# Fitting a nanobody to an aminotransferase

The target is an aminotransferase from Mycobacteriales, or possibly one domain of it. The site spans two short helices, nearby loops and the tail of the chain.

Target sequence: MRAVTSTELRDHLLRGKPYAFDPYRGTDLAQGVPRPFKAAKLGLEPFRYCPLCGRRMVTQVLPNGWTARCSRHGEISSYLFEH

Starting nanobody: EVQLVESGGGLVQPGGSLTLSCAASGFYLINSSLAWYRQAPGKKRELVAGILIDGSTEYMDSVKGRFTISRDNAKNSVYLQMNSLRAEDTAVYYCARSLGNNIGRESSMISWGQGTLVTVSS

Here is the predicted structure of the unmutated complex.
Amino acid sequence: MRAVTSTELRDHLLRGKPYAFDPYRGTDLAQGVPRPFKAAKLGLEPFRYCPLCGRRMVTQVLPNGWTARCSRHGEISSYLFEH
Amino acid sequence: EVQLVESGGGLVQPGGSLTLSCAASGFYLINSSLAWYRQAPGKKRELVAGILIDGSTEYMDSVKGRFTISRDNAKNSVYLQMNSLRAEDTAVYYCARSLGNNIGRESSMISWGQGTLVTVSS
């Protein structure tokens, strides 16, 4: 058994790096081209797909926010968008 | 290290102009919304202007037509052009960053600069 805690997704978003996959549809975005998806849902809706790899995330909706976990790139929460 | 550094504040006469700059380091601005907030002595910090991820802008009513926010993604910088300055514009001005579009809520801001003082007096 291993305990795996990655911060890669969190750090990617905090650094403002381009999304490789649409976090709501899972579709491949243009390679190396920043923000090809409409950002209107950011901070409002939980991520369903990892922006780094496109894999389905494990998402939990809570009364005061949400979490979303990518098995490869770690967990993020609504706190990234609202403190 | 993520930083926002404001500059361009100073003492100016009523009717004058200043340009505030906010230089970002440690992250790319292109996927962030940026806002200028200000805080006058004894008052709550308030949103002045913002530029959203898609480039659209928002202004508080009292600064519309006098202030212009702009973003230069290549220089990783945000600017606030302030014209027709008035005494009530005196405040510490802060640059702030959000990963989403709700720039009117301080709790949506994940990074803040240290502030730059603007004093408008004769």

Numbering runs sequentially along each chain, with no antibody scheme. Every structure here, like every gain or loss, is computed rather than measured.

Each mutant is built from and compared with the template, the best design so far. Mutations are always in the binder, and the residues they touch belong to the target.

## CDR3 and the target helices

What does E58K/N101F/G104L do? Asn101, in the CDR3 loop, grazes target Ala39, Ala40 and Leu42, while Glu58 and Gly104 have no steady partner.

Prediction: It ranks worse. No reliable pose emerges, so the cause is unclear.

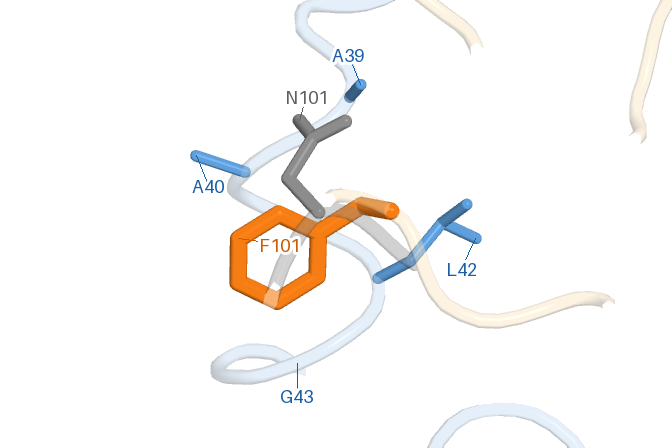
N101F near target Ala39, Ala40 and Leu42, with the old side chain gray, the new one orange and target residues blue. Here and below, any dashes link polar atoms that lie close in one sampled model; a bond that most other predictions lack is treated as absent in the text.

How does F27Y/R97F/L99I fare? Phe27 lies against target Arg15, Arg97 hydrogen-bonds to Leu14's backbone, and Leu99 nestles among Leu13, Leu80 and Phe81.

Prediction: Predicted affinity decreases sharply. The pose is uncertain, but a phenylalanine side chain cannot supply arginine's hydrogen bond, which may contribute.

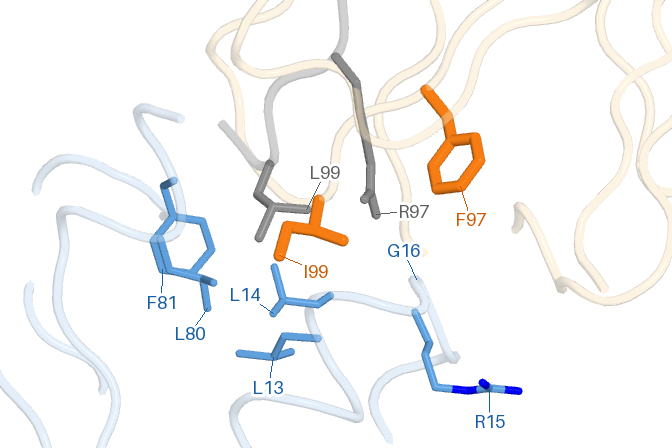
L99I and R97F near target Leu13, Leu14, Leu80 and Phe81.

What about R105H/S107Y/I110M? Arg105 forms a salt bridge with target Glu82, Ser107 pairs backbones with His83, and Ile110 leans on that histidine.

Prediction: This is expected to hurt, and the placement is unresolved. Histidine, shorter and mostly neutral, probably replaces the salt bridge poorly.

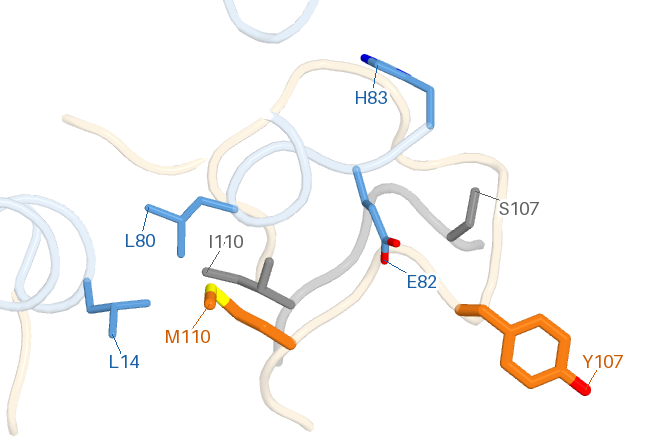
I110M and S107Y near target Glu82 and His83.

Does E58K/S98R/N101G change things? Ser98 brushes target Phe81, Asn101 skims the Ala39 loop, and Glu58 has no lasting contact.

Prediction: The mutant underperforms in silico, with no dependable structure to explain why.

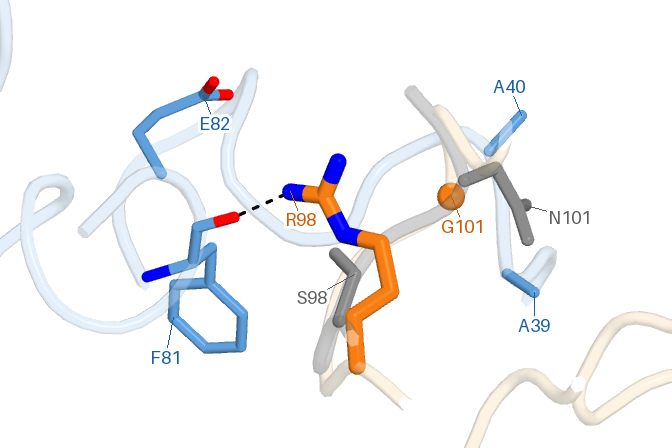
N101G and S98R near target Ala39, Ala40 and Phe81.

What follows from S98E/G100L/I110L? Ser98 and Gly100 both graze target Phe81, Gly100 also reaches Leu42, and Ile110 rests on His83.

Prediction: It ranks far worse and has no settled pose. Leucine might crowd the space that glycine leaves open.

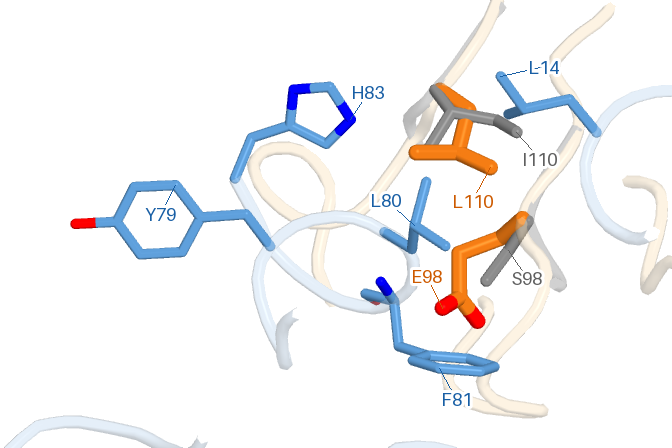
I110L and S98E overlaid on the template's pose, near target Phe81 and His83.

How about I53Q/R97F/S108K? Ile53 in CDR2 meets target Ala39, Arg97 bonds to Leu14's backbone, and Ser108 skims the tail.

Prediction: The set is predicted to destabilize the complex greatly. Its geometry is unreliable, though losing Arg97 is again a suspect.

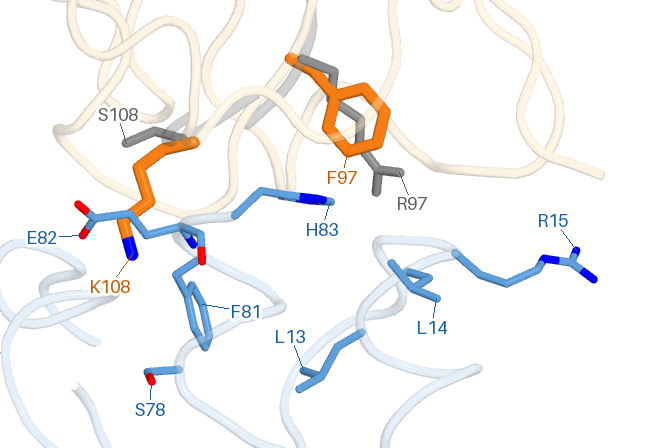
S108K and R97F overlaid on the template's pose, near target Leu14 and Glu82.

## CDR1 and the target's middle loop

What happens with F27E/Y28N/S107K? Phe27 and Tyr28 cover target Arg15 through Lys17, with Tyr28 bonding backbone to backbone with Arg15. Ser107 does likewise with His83.

Prediction: Predicted affinity decreases. The new contacts are uncertain, but removing two aromatic rings plausibly costs packing surface.

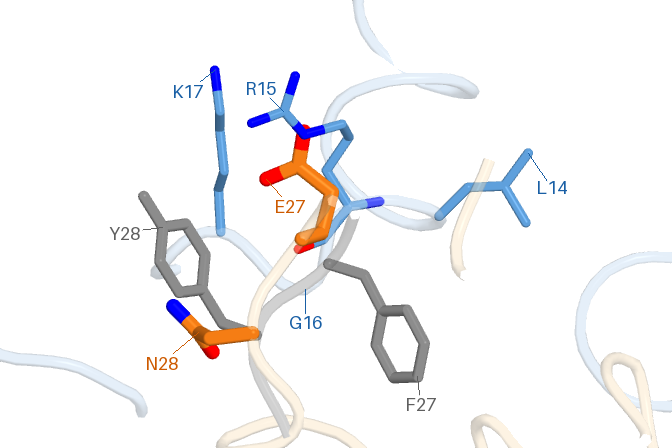
Y28N and F27E overlaid on the template's pose, near target Arg15 and Lys17.

Where does E58K/G100S/N101F land? Glu58 lacks a steady partner, Gly100 grazes target Leu42 and Phe81, and Asn101 brushes the Ala39 loop.

Prediction: It ranks better and becomes the template. Lys58 stays unengaged, Ser100 keeps glycine's light contacts, and Phe101 just reaches Ala39. Binder Ser107 gains a hydrogen bond to target Glu82. The first mutant also carries E58K/N101F, so the difference lies in adding G100S, omitting G104L, or both. Serine, less flexible than glycine, may steady CDR3.

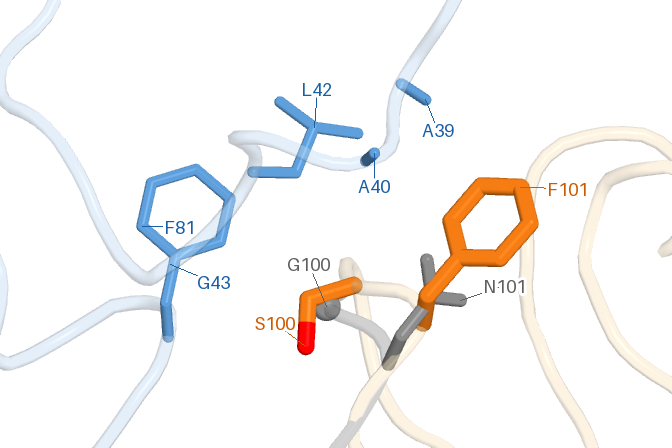
N101F and G100S near target Ala39, Leu42 and Phe81.

What does S32N/S33T/I53V do? Neither serine contacts the target steadily, and Ile53 now grazes target Leu42.

Prediction: It underperforms in silico. Asn32 brushes target Gly16, Val53 brushes target Val33, and binder Thr33 finds no partner. Binder Asn31 no longer presses against Gly16, suggesting a disturbed CDR1.

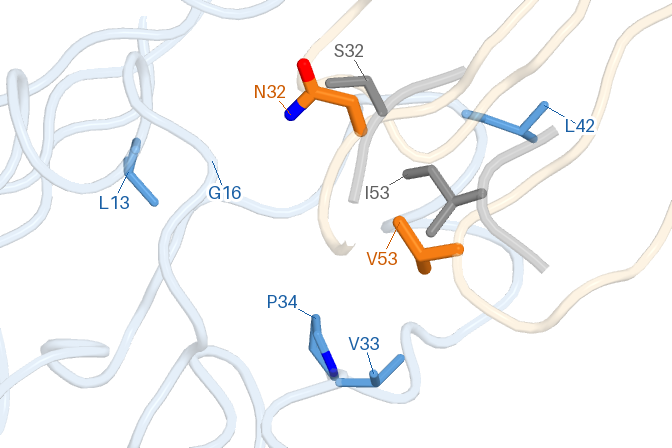
I53V and S32N near target Gly16, Val33 and Leu42.

## The Arg15 region and the target's tail

How does Y28R/S100R/S108A compare? Tyr28 lines target Arg15 through Lys17, Ser100 skims Leu42 and Phe81, and Ser108 hydrogen-bonds to Glu82 in this template.

Prediction: It is expected to hurt badly, and no clear pose forms. The arginines may be ill suited to positive neighbours at one spot and hydrophobic ones at the other.

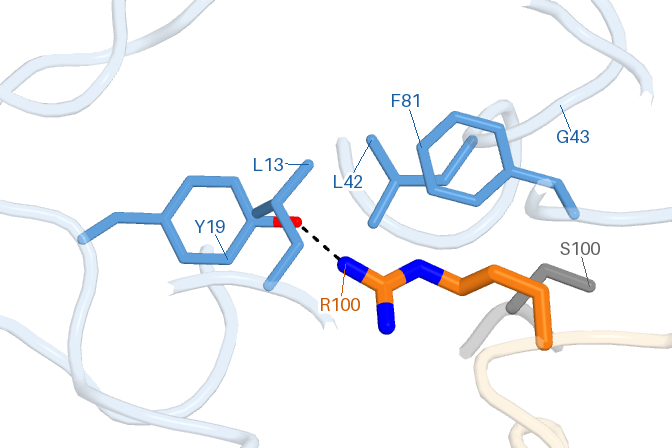
S100R near target Tyr19, Leu42 and Phe81.

And S100H/R105H/I110A? Ser100 sits lightly by target Leu42 and Phe81, Arg105 pairs with Glu82, and Ile110 grazes Leu14, Leu80 and His83.

Prediction: The mutant ranks far worse, with its placement in doubt. Bulk at position 100 or a weakened salt bridge could be responsible.

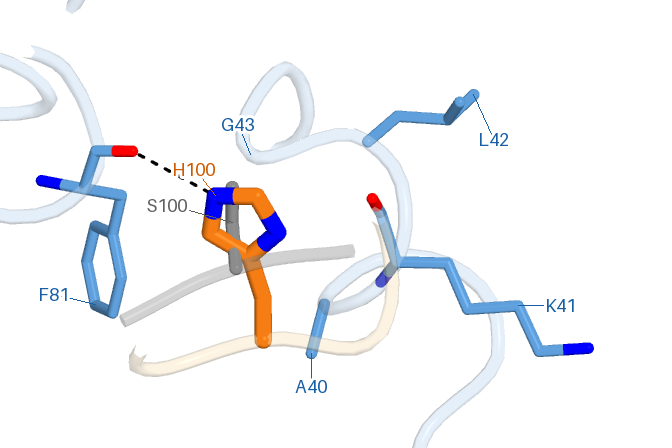
S100H near target Leu42 and Phe81.

What comes of F27Q/Y28D/S107H? The two aromatics cover target Arg15 through Lys17, while Ser107 hydrogen-bonds to Glu82 and His83.

Prediction: Predicted affinity decreases. Gln27 still lies against Arg15, and Asp28 keeps the backbone bond but loses the packing on Gly16 and Lys17. His107 touches the tail without serine's hydrogen bonds, and binder Asn31 loses its packing on Gly16. These losses seem to outweigh new contacts from Leu99 to target Leu14 and from Phe101 to target Ala40.

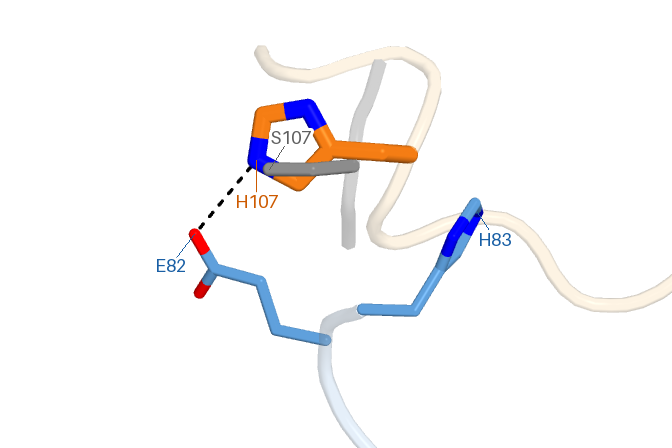
S107H beside target Glu82 and His83.

How does N31R/S100G/S107G fare? Asn31 rests on target Gly16 and bonds to its backbone, Ser100 brushes Leu42 and Phe81, and Ser107 holds the tail.

Prediction: It is predicted to destabilize the complex severely. There is no trustworthy pose, but two glycines could loosen CDR3, and arginine may be too long to replace Asn31.

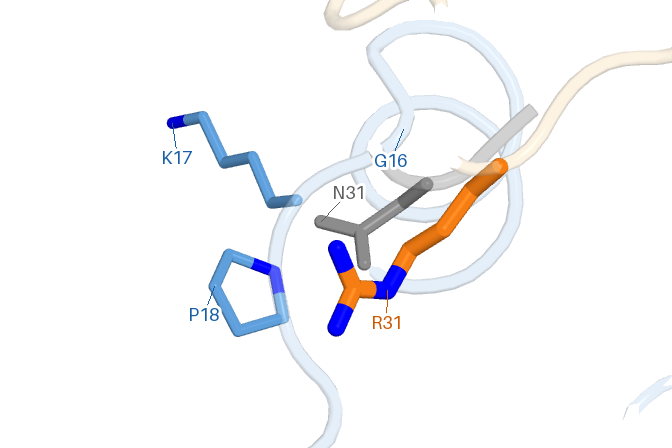
N31R near target Gly16, Lys17 and Pro18.

## The hydrophobic centre and its rim

What about S32N/I53V/G104L? Ser32 and Gly104 have no steady contacts, and Ile53 only grazes target Leu42.

Prediction: This mutant outperforms the template by a wide margin in silico and replaces it. Asn32 brushes target Gly16, while Val53 and Leu104 have no stable partner. The new packing appears elsewhere: Leu99 adds target Leu14, and Phe101 adds target Tyr19 and Phe37.

Since S32N/I53V ranks worse alongside S33T, either adding G104L or keeping Ser33 appears to matter. Leu104 may shape CDR3 so that Phe101 seats better. Any such benefit seems to depend on context, as the first mutant also contains G104L.

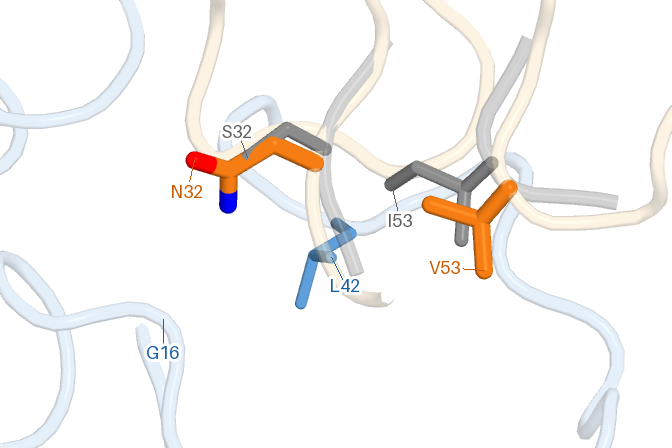
I53V and S32N with target Gly16 and Leu42.

What does F27L/Y28W/R97L do? Phe27 meets target Arg15, Tyr28 bonds to Arg15 and covers Lys17, and Arg97 bonds to Leu14's backbone.

Prediction: It ranks far worse, without a reliable pose. Leucine cannot make Arg97's side-chain bond, though the reshaped CDR1 may share the blame.

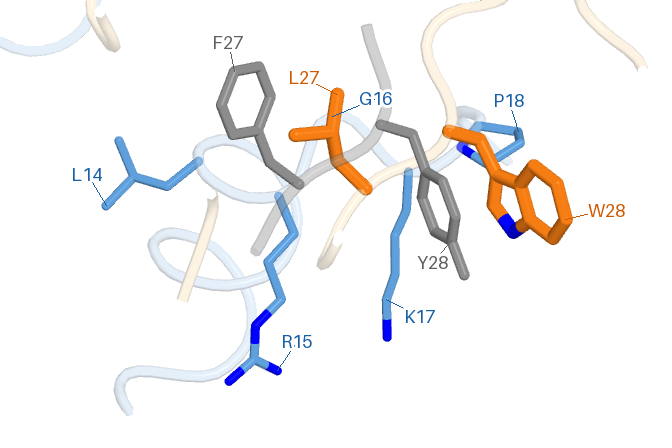
Y28W and F27L near target Arg15 and Lys17.

How does S98A/S100G/F101N compare? Ser98 has no steady partner, Ser100 skims target Leu42 and Phe81, and Phe101 sits among Tyr19, Pro34, Phe37, Ala39 and Leu42.

Prediction: Predicted affinity decreases steeply. Ala98 and Gly100 match the old contacts, but Asn101 trades the hydrophobic cluster for a hydrogen bond to Ala39's backbone. Binder Ile103 leaves target Leu44, and Ser107 loses bonds to the tail. New packing by Asn31 on Tyr19 and Val53 on Ala39 does not compensate. A small polar side chain probably fills this greasy patch poorly.

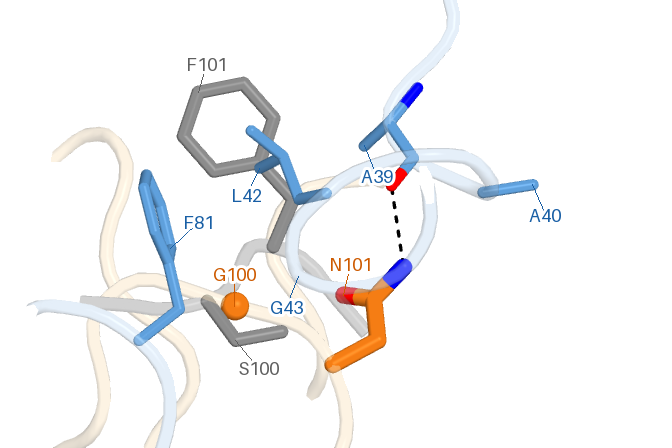
F101N and S100G near target Ala39, Leu42 and Phe81, with the template overlaid on the mutant's pose.

What follows from R97F/S107F/S108R? Arg97 bonds to target Leu14, Ser107 bonds to Glu82 and His83, and Ser108 grazes Phe81 and Glu82.

Prediction: It is expected to hurt greatly. The geometry is unresolved, but swapping hydrogen-bonding side chains for nonpolar rings likely weakens both attachment points.

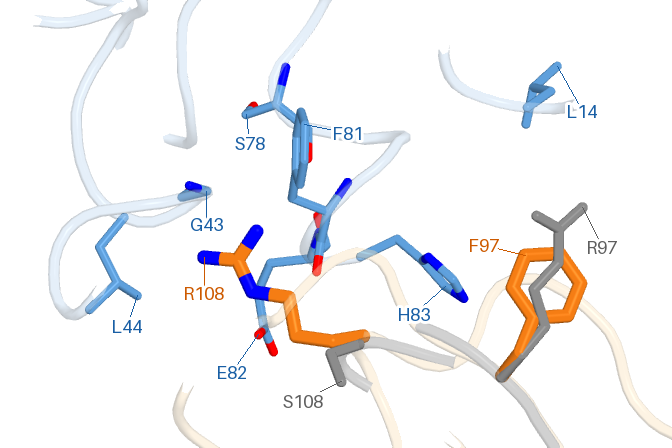
S108R and R97F overlaid on the template's pose, near target Leu14, Phe81 and Glu82.

Where does L29I/V53I/N102I land? Leu29 and Val53 make no lasting contact, and Asn102 brushes target Ala39 and Ala40.

Prediction: It ranks worse. Ile53 now meets target Val33 and Ile102 meets Lys41, but Leu99 loses Leu14, and Phe101 exchanges Phe37 and Leu42 for Tyr24 and Pro36. Extra contact at the rim may pull the central residues out of position.

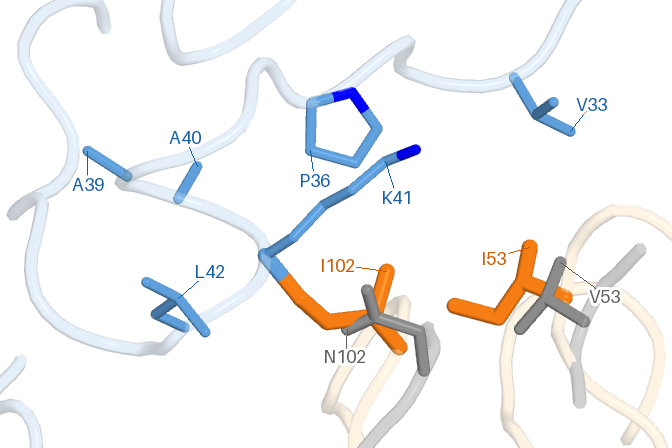
N102I and V53I near target Val33, Ala39 and Lys41.

What happens with R97K/L99I/S108E? Arg97 bonds to target Leu14, Leu99 nestles among Leu13, Leu14, Leu80 and Phe81, and Ser108 skims Phe81 and Glu82.

Prediction: The mutant underperforms heavily in silico and has no dependable pose. Lysine keeps the charge and isoleucine the hydrophobicity, so shape may matter at these positions. Glu108 could also repel target Glu82.

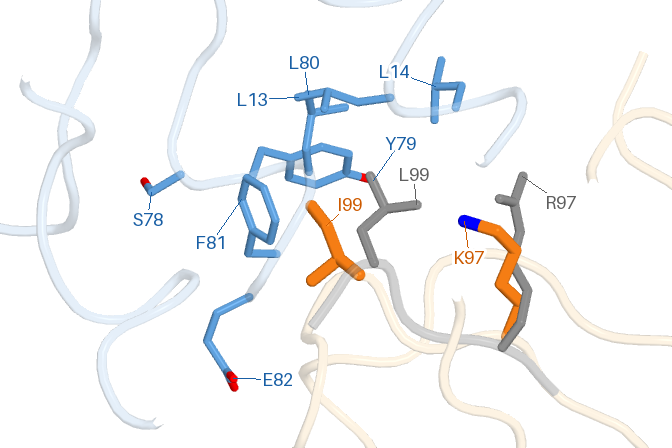
L99I and R97K overlaid on the template's pose, near target Leu13, Leu14 and Phe81.

## The whole interface

The best design combines E58K/G100S/N101F with S32N/I53V/G104L. It ranks far better than the start, with moderate confidence in its predicted interface.

Final sequence: EVQLVESGGGLVQPGGSLTLSCAASGFYLINNSLAWYRQAPGKKRELVAGILVDGSTKYMDSVKGRFTISRDNAKNSVYLQMNSLRAEDTAVYYCARSLSFNILRESSMISWGQGTLVTVSS

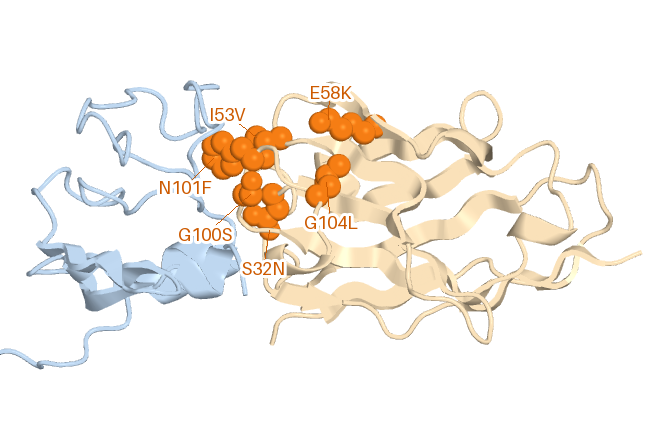
The final complex, target pale blue and binder pale orange, with side chains that differ from the start as orange spheres.

The predictions favor a hydrophobic centre on CDR3: leucine at 99 against the target's helices, phenylalanine at 101 among target Tyr19, Pro34, Phe37 and Leu42, and Ile103 against target Leu44. Around it they favor polar anchors, with Arg97 and Asn31 bonding to the target backbone, positive Arg105 facing target Glu82, and small Ser107 bonding along the tail. In CDR1, Phe27 and Tyr28 supply flat surfaces for target Arg15 and Lys17.

Because the mutations come in groups, each position's role is an inference. Still, every mutant that replaces Arg97, even with lysine, ranks far worse, as does every one with a bulky residue at 100. The predictions also disfavor replacing Ser107, stripping the CDR1 aromatics, or gaining rim contacts at the expense of Leu99 and Phe101.